# Reading a minibinder interface on a DUF2917 protein

The surface this binder covers is a patch of β-strands and neighbouring loops on a DUF2917 domain-containing protein from Betaproteobacteria. The strands display leucine, valine and tryptophan among polar side chains, while the loops carry several acidic residues and an arginine.

Target sequence: MHTIVERALAKNQLLVVPDADISLLCLEGELWLTRDGDSEDYILGPGQSFDARRGDRIVVQALRTSRLKLNA

The binder is an 86-residue miniprotein that meets this patch with its first helix and third strand.

Starting design: MVERRLEIDIPNPENVRYLARVLDHLLLDGYEEALRRGLSEEDIELHVTLRYGGRPVRDFLVQLFLEDFKDRVERELRRALREAGR

Co-folded model of the target and the binder:
Amino acid sequence: MHTIVERALAKNQLLVVPDADISLLCLEGELWLTRDGDSEDYILGPGQSFDARRGDRIVVQALRTSRLKLNA
Amino acid sequence: MVERRLEIDIPNPENVRYLARVLDHLLLDGYEEALRRGLSEEDIELHVTLRYGGRPVRDFLVQLFLEDFKDRVERELRRALREAGR
């Protein structure tokens, strides 16, 4: 079973990603994604995605007004 | 919707990335605590502004899980700044 959720984020808004296997896709805007314990920052523009795994501790910040899709 | 504000003066623009990571960690820990306690997001937003030379240089909007979270965030961000200056 797949769950698809779209979220809108205001500029500067932070979102904690649920602890699950999730494909995160930026639809509009620009997202700054960080993973706890990982020194790399990930920048997602429209059409770019990040595959999160269960156990990852991830926060996403909208660098400007954004929309994203979470597919679990 | 209730907005709360926190303004923190930083001595160095490079502190922004470091404080953002500290804030991320606080949110992750808070989110996990909220889940354990069965709490959901409240209608309170915390607007954190980092200032350099008297000017805002970065903003964060945070949904609060607990009313006292602002004080916790302020305390830990100021502590992290002191440690970064060493």

Every structure and binding effect described here is inferred by computation, not measured. Each step makes one edit to the best design so far and compares the two.

## Step 1: Leu27Gly

Does Leu27Gly help or hurt predicted binding?

Result: It hurts badly. In the starting design, Leu27 on the binder's first helix rests against target Leu14. With glycine there, the binder cannot be placed on the target with confidence. Glycine removes the hydrophobic side chain and tends to loosen helices, and either effect could contribute.

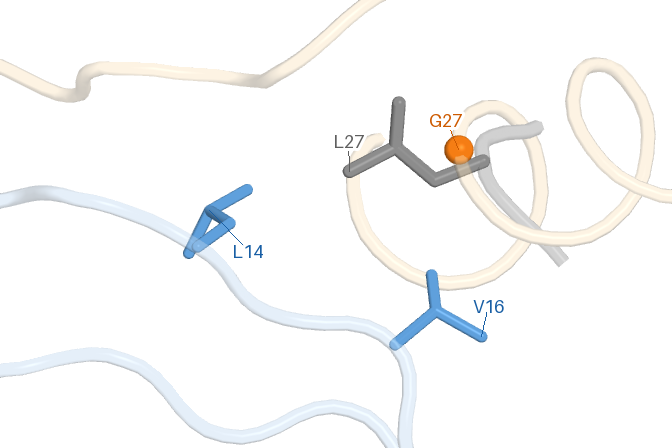
Leu27Gly, laid onto the earlier pose near target Leu14 and Val16, with the old residue in gray, the new in orange and the target's residues in blue. These views use one predicted model apiece and draw its polar contacts as dashes; some don't hold up in repeat predictions, and the text doesn't count them.

## Step 2: Phe60Ser

Is the Phe60Ser variant predicted to be a stronger or weaker binder than the best design so far?

Result: Much weaker. Phe60, on the binder's third strand, lies against target Leu14 and Gln61, whereas the serine variant has no reliable docking position. A small hydroxyl side chain probably cannot cover the surface that an aromatic ring shields from water.

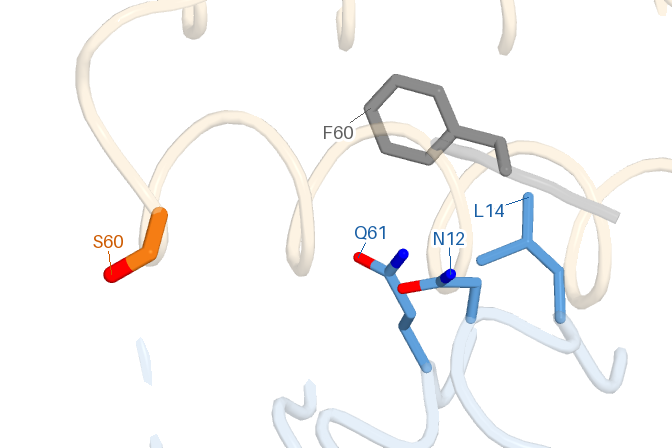
Phe60Ser, overlaid on the earlier pose beside target Asn12, Leu14 and Gln61.

## Step 3: Arg58Val

What consequence does Arg58Val have for binding to the target?

Result: Predicted binding becomes far weaker. Arg58, also on the third strand, leans on target Trp32 and hydrogen-bonds to target Gln61. Valine leaves the binding mode uncertain. It suits strands well, but it has no side-chain hydrogen-bond donor and likely lacks the reach needed here.

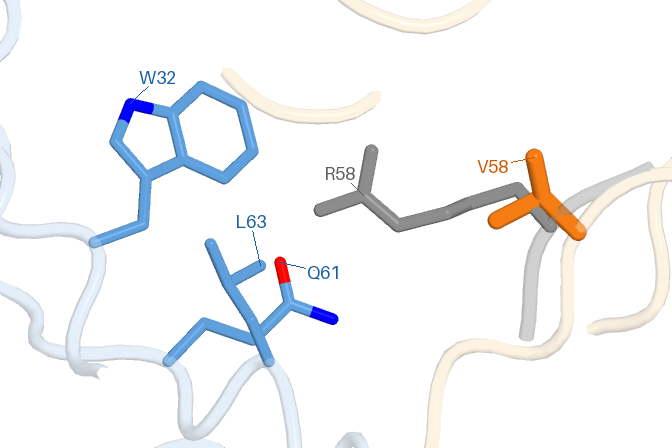
Arg58Val, overlaid on the earlier pose with target Trp32, Gln61 and Leu63.

## Step 4: Arg17Gln

Is Arg17Gln expected to help or hurt?

Result: It hurts predicted binding. From the first helix, Arg17 forms a salt bridge with target Asp41 and a hydrogen bond to the backbone of target Ser39. No dependable complex emerges with glutamine. Since glutamine can still donate hydrogen bonds, the missing charge or length may be what matters beside this acidic loop.

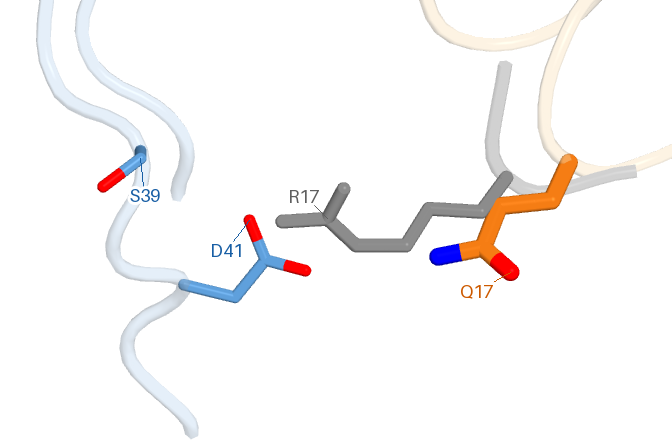
Arg17Gln beside target Ser39 and Asp41.

## Step 5: Leu23Gln

Does Leu23Gln make a stronger or weaker binder than the best design so far?

Result: A much weaker one, by prediction. Leu23 is another helix residue in contact with target Leu14, and the glutamine variant cannot be positioned reliably. Burying an amide against a leucine would strip away its water without offering hydrogen bonds in return, a plausible source of the loss.

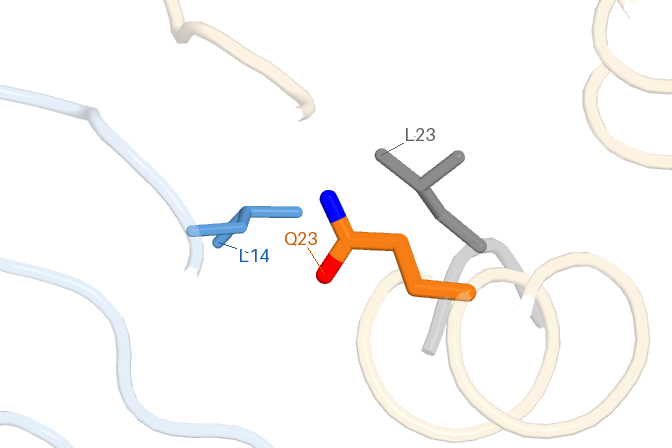
Leu23Gln, superimposed on the earlier pose next to target Leu14.

## Step 6: Leu28Ala

What does Leu28Ala do to binding?

Result: Computed binding weakens. Leu28 extends from the helix to touch target Asp36, Arg57 and Val59. With alanine, the arrangement of the complex is unclear. A lone methyl group probably leaves too much of this space between strand and loops unfilled.

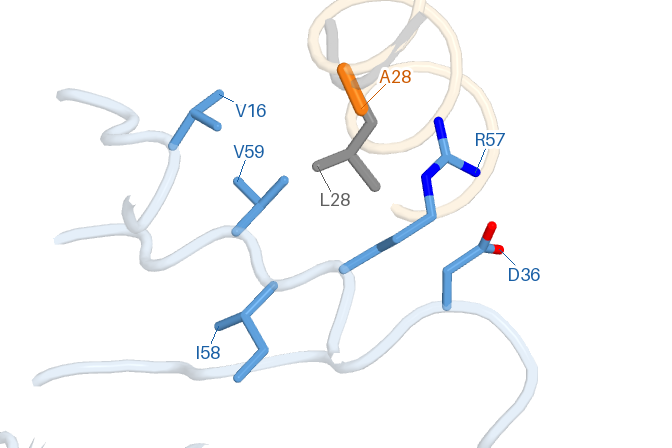
Leu28Ala, overlaid on the earlier pose among target Val16, Asp36, Arg57, Ile58 and Val59.

## Step 7: Glu32Lys

Does the charge reversal Glu32Lys help or hurt?

Result: It hurts modelled binding. Glu32 on the helix forms a salt bridge with target Arg57, and the lysine variant yields no trustworthy placement. The simplest inference is that an attraction to that arginine has become a repulsion.

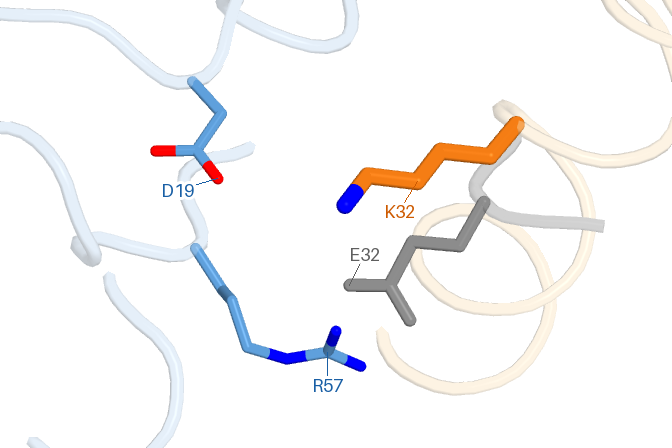
Glu32Lys with target Asp19 and Arg57.

## Step 8: Leu28Met

Is the Leu28Met variant stronger or weaker than the best design so far?

Result: Weaker, in the prediction. Whether methionine keeps leucine's contacts with target Asp36, Arg57 and Val59 is unknown, because its pose is uncertain. Taken with alanine, this suggests that being nonpolar is not enough at binder position 28, and that leucine's branched shape matters.

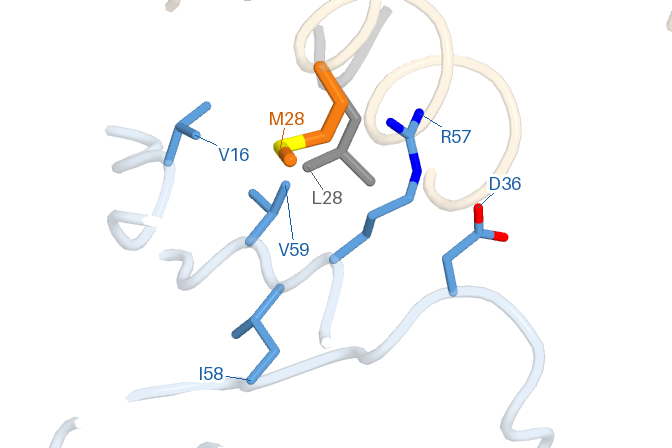
Leu28Met among target Val16, Asp36, Arg57, Ile58 and Val59.

## Step 9: Asp24Asn

What consequence does Asp24Asn have for binding?

Result: Predicted binding becomes much stronger. Asp24, on the helix, hydrogen-bonds to target Thr34 and sits against target Val59. Asparagine keeps both contacts and also meets target Trp32. Elsewhere, binder Arg21 gains contact with target Ser39, while binder Arg58 loses its contact with Trp32.

A neutral amide is probably easier to bury beside tryptophan and valine than a carboxylate, especially near an acidic loop. Asp24Asn is carried forward.

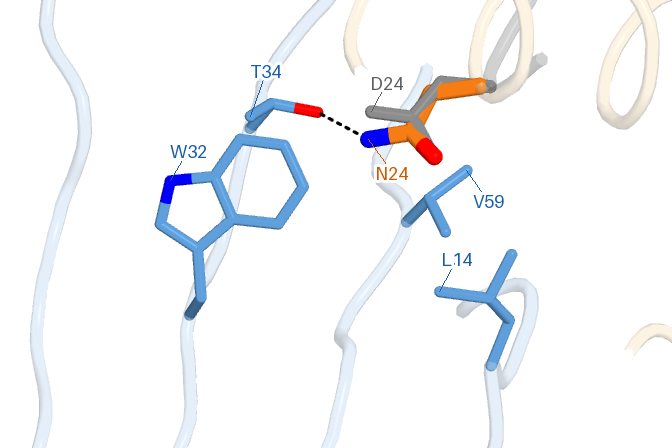
Asp24Asn with target Leu14, Trp32, Thr34 and Val59.

## Step 10: Arg21Thr

Does Arg21Thr help or hurt?

Result: It hurts predicted binding severely. In the best design so far, Arg21 stretches from the helix across target Trp32, Thr34 and Ser39, hydrogen-bonds to the target backbone at Arg35 and Asp38, and forms a salt bridge with Asp41. The threonine variant has no convincing bound arrangement. A short, neutral side chain presumably cannot replace this network.

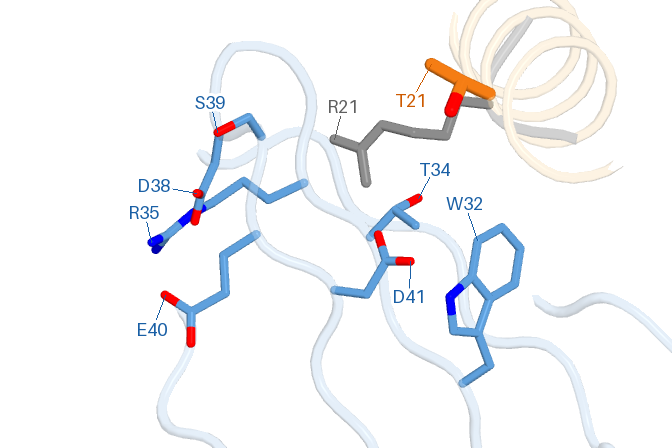
Arg21Thr, overlaid on the earlier pose near target Trp32, Thr34, Arg35 and Asp38 through Asp41.

## Step 11: Leu64Ala

Is the Leu64Ala variant a stronger or weaker binder than the best design so far?

Result: Stronger, as computed. Position 64 lies on the binder's third strand, and neither leucine nor alanine makes a lasting contact with the target, so the contacts do not explain the gain. Leu64Ala is kept alongside Asp24Asn.

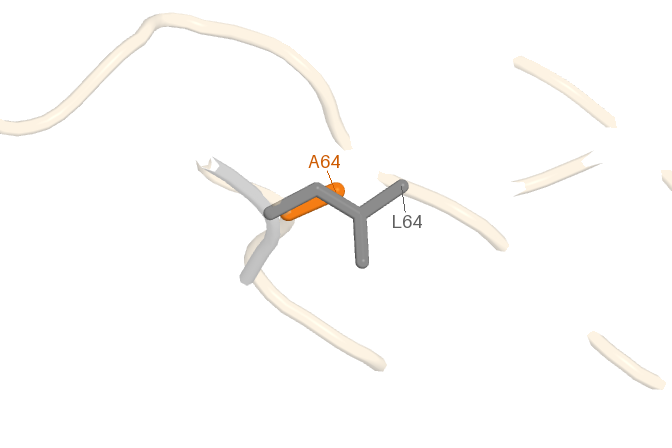
Leu64Ala, with no target residue close enough to be drawn.

## Step 12: Leu28Lys

How does Leu28Lys affect binding?

Result: Modelled binding becomes far weaker. At this stage, Leu28 on the helix nestles against target Val16, Arg57 and Val59. Lysine keeps only Val16 and adds a hydrogen bond to the backbone of target Val17. Binder Arg17 also loses its hydrogen bond to target Ser39, and binder Arg21 its packing against target Thr34 and Ser39.

A positive charge may be unwelcome beside target Arg57, and lysine, like alanine and methionine, lacks leucine's branched shape.

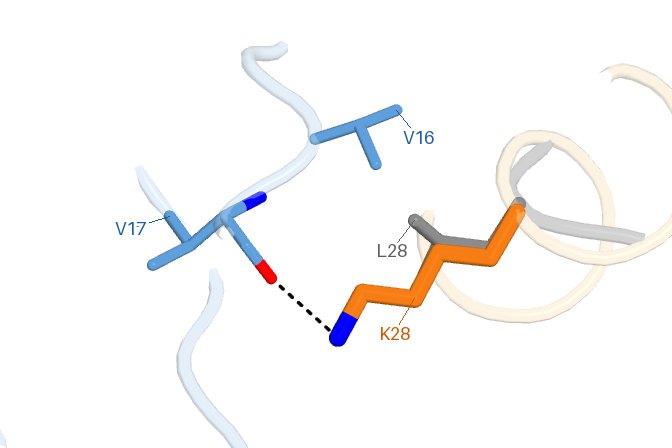
Leu28Lys near target Val16 and Val17, with the old binder laid onto the new pose.

## Step 13: Leu23Glu

Does Leu23Glu help or hurt predicted binding?

Result: It hurts greatly. Leucine at this helix position touches target Leu14, while glutamate leaves the binder's placement in doubt. Neutral glutamine also fares very poorly here, so the common cause seems to be the loss of a hydrophobic partner for Leu14.

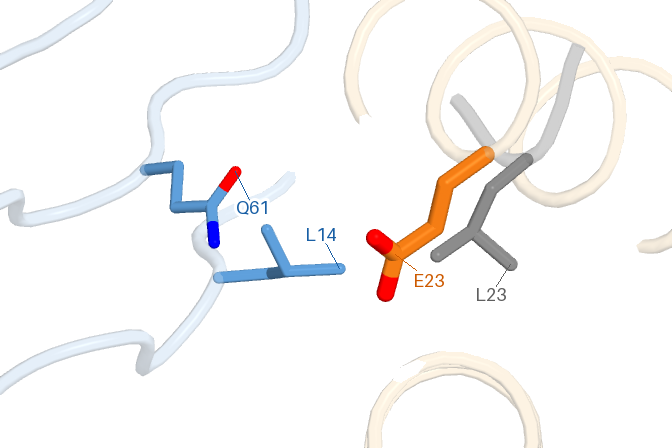
Leu23Glu beside target Leu14 and Gln61.

## Step 14: Val62Leu

Is the Val62Leu variant expected to bind more strongly or more weakly than the best design so far?

Result: Much more weakly, by prediction. Val62, on the third strand, contacts target Leu14, and so does leucine. The visible change lies elsewhere, as binder Asn24 loses contact with target Trp32. The extra bulk may nudge the neighbouring interface out of position.

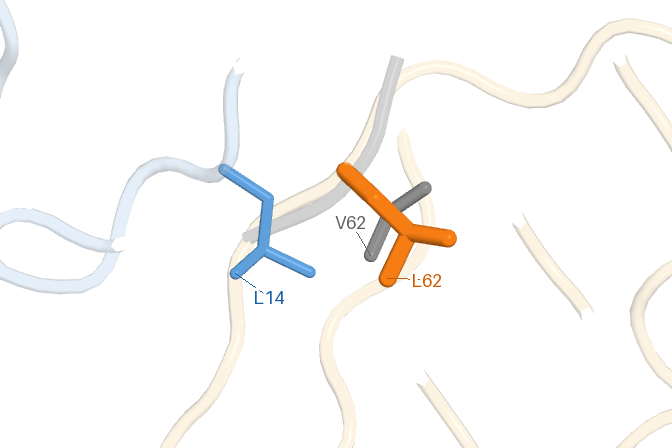
Val62Leu next to target Leu14.

## Step 15: Leu27Met

What consequence does Leu27Met have for binding?

Result: Computed binding weakens sharply. From the helix, both side chains reach target Leu14 and Val16, but binder Asn24 again parts from target Trp32. That only partly explains so large a loss. With glycine also disfavoured, this position appears to need leucine's particular fit.

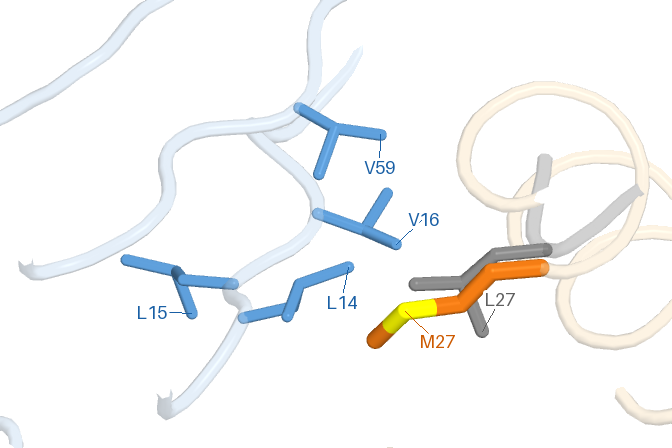
Leu27Met with target Leu14, Leu15, Val16 and Val59.

## Step 16: His25Arg

Does His25Arg help or hurt?

Result: It helps predicted binding. His25, on the helix, hydrogen-bonds to target Asp36, whereas arginine only grazes target Asp36 and Arg57. Binder Arg21 gains contact with target Trp32 and gives up a hydrogen bond to the backbone of target Glu40.

Added positive charge near the acidic loop may be useful, though the direct contacts do not account for the gain. His25Arg joins the two edits already kept.

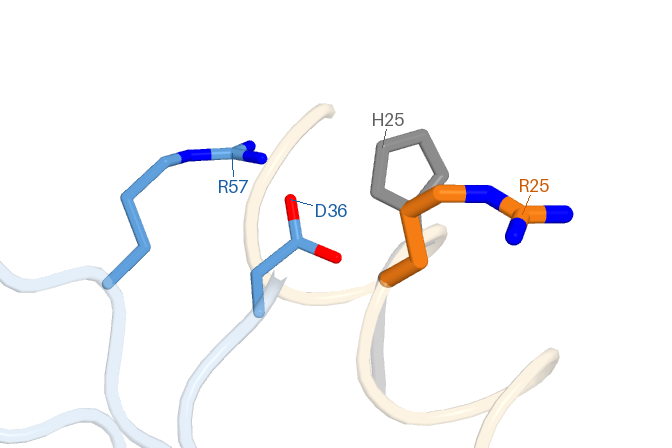
His25Arg near target Asp36 and Arg57.

## Step 17: Arg25Asn

Is the Arg25Asn variant stronger or weaker than the best design so far?

Result: Far weaker, as modelled. Like arginine, asparagine at this helix position only brushes target Asp36 and Arg57, and binder Arg21 even gains a hydrogen bond to the backbone of target Arg35. Contacts therefore do not explain the drop. Longer-range attraction to the acidic loop would fit arginine's advantage over both asparagine and the mostly neutral histidine.

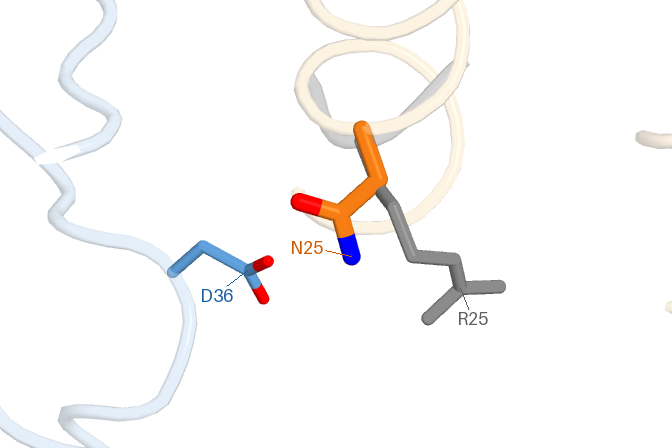
Arg25Asn beside target Asp36.

## Step 18: Ala20Lys

What does Ala20Lys do to binding?

Result: Predicted binding becomes much weaker. Ala20, on the helix, sits against target Trp32. Lysine touches both Trp32 and target Gln61, but binder Arg21 and Asn24 lose contact with that tryptophan, and binder Leu27 loses target Val16. A small residue here probably lets the helix lie close, while a long one props it away.

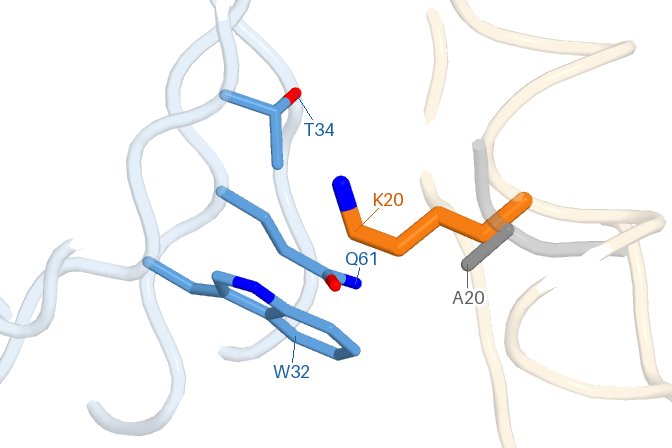
Ala20Lys with target Trp32, Thr34 and Gln61.

## Step 19: Val62Ala

Does Val62Ala help or hurt?

Result: Neither; predicted binding is about the same. Valine on the third strand rests against target Leu14, which alanine scarcely reaches. Meanwhile, binder Arg21 gains hydrogen bonds to the target backbone at Ser39 and Glu40. Set beside the leucine variant, this suggests that position 62 tolerates losing bulk better than gaining it. Valine stays.

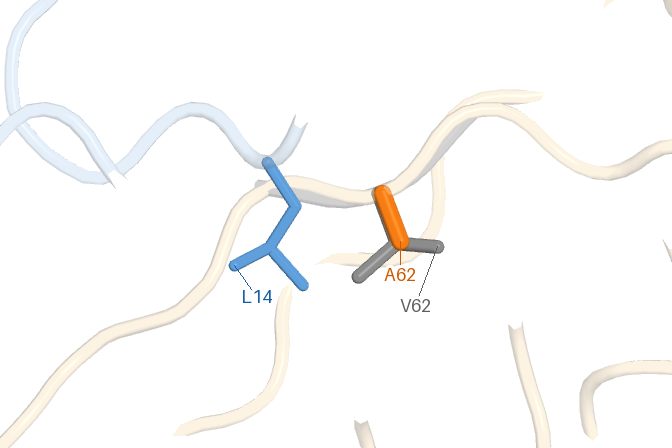
Val62Ala next to target Leu14.

## The resulting design

The best design overall carries Asp24Asn, His25Arg and Leu64Ala. It is predicted to bind far better than the starting design, and its interface is modelled with confidence.

Final sequence: MVERRLEIDIPNPENVRYLARVLNRLLLDGYEEALRRGLSEEDIELHVTLRYGGRPVRDFLVQAFLEDFKDRVERELRRALREAGR

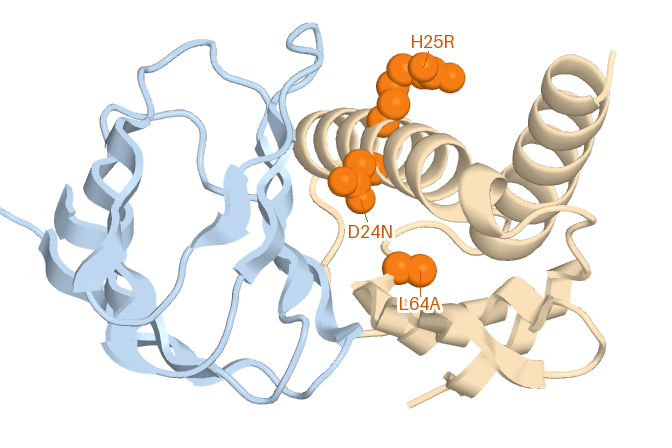
The whole final complex, with the target in pale blue, the binder in pale orange and the side chains that differ from the start as orange spheres.

## What this target wants from a binder

The predictions favour a closely fitted hydrophobic cover over target Leu14, Val16 and Val59, supplied by binder Leu23, Leu27, Leu28 and Phe60. The small, polar or charged replacements tried in this group all weaken predicted binding, and even methionine is a poor substitute at positions 27 and 28. Alongside, binder Leu61 pairs its backbone with target Asn12 and Leu14, although no step tests that pairing.

Around target Trp32, the predictions favour a small residue at binder position 20 and neutral asparagine over aspartate at 24. They also favour complementary charges at the loops: arginines at binder positions 17 and 21 facing target Asp41, another at 25 near target Asp36, and glutamate at 32 facing target Arg57. At binder position 58, a long hydrogen-bond donor that reaches target Gln61 is preferred to valine.

Extra bulk at binder positions 20 and 62 is best avoided, while alanine is favoured over leucine at 64 for reasons the contacts do not reveal. An edit can keep or add contacts of its own and still weaken predicted binding, so each side chain should be judged by what happens across the whole interface.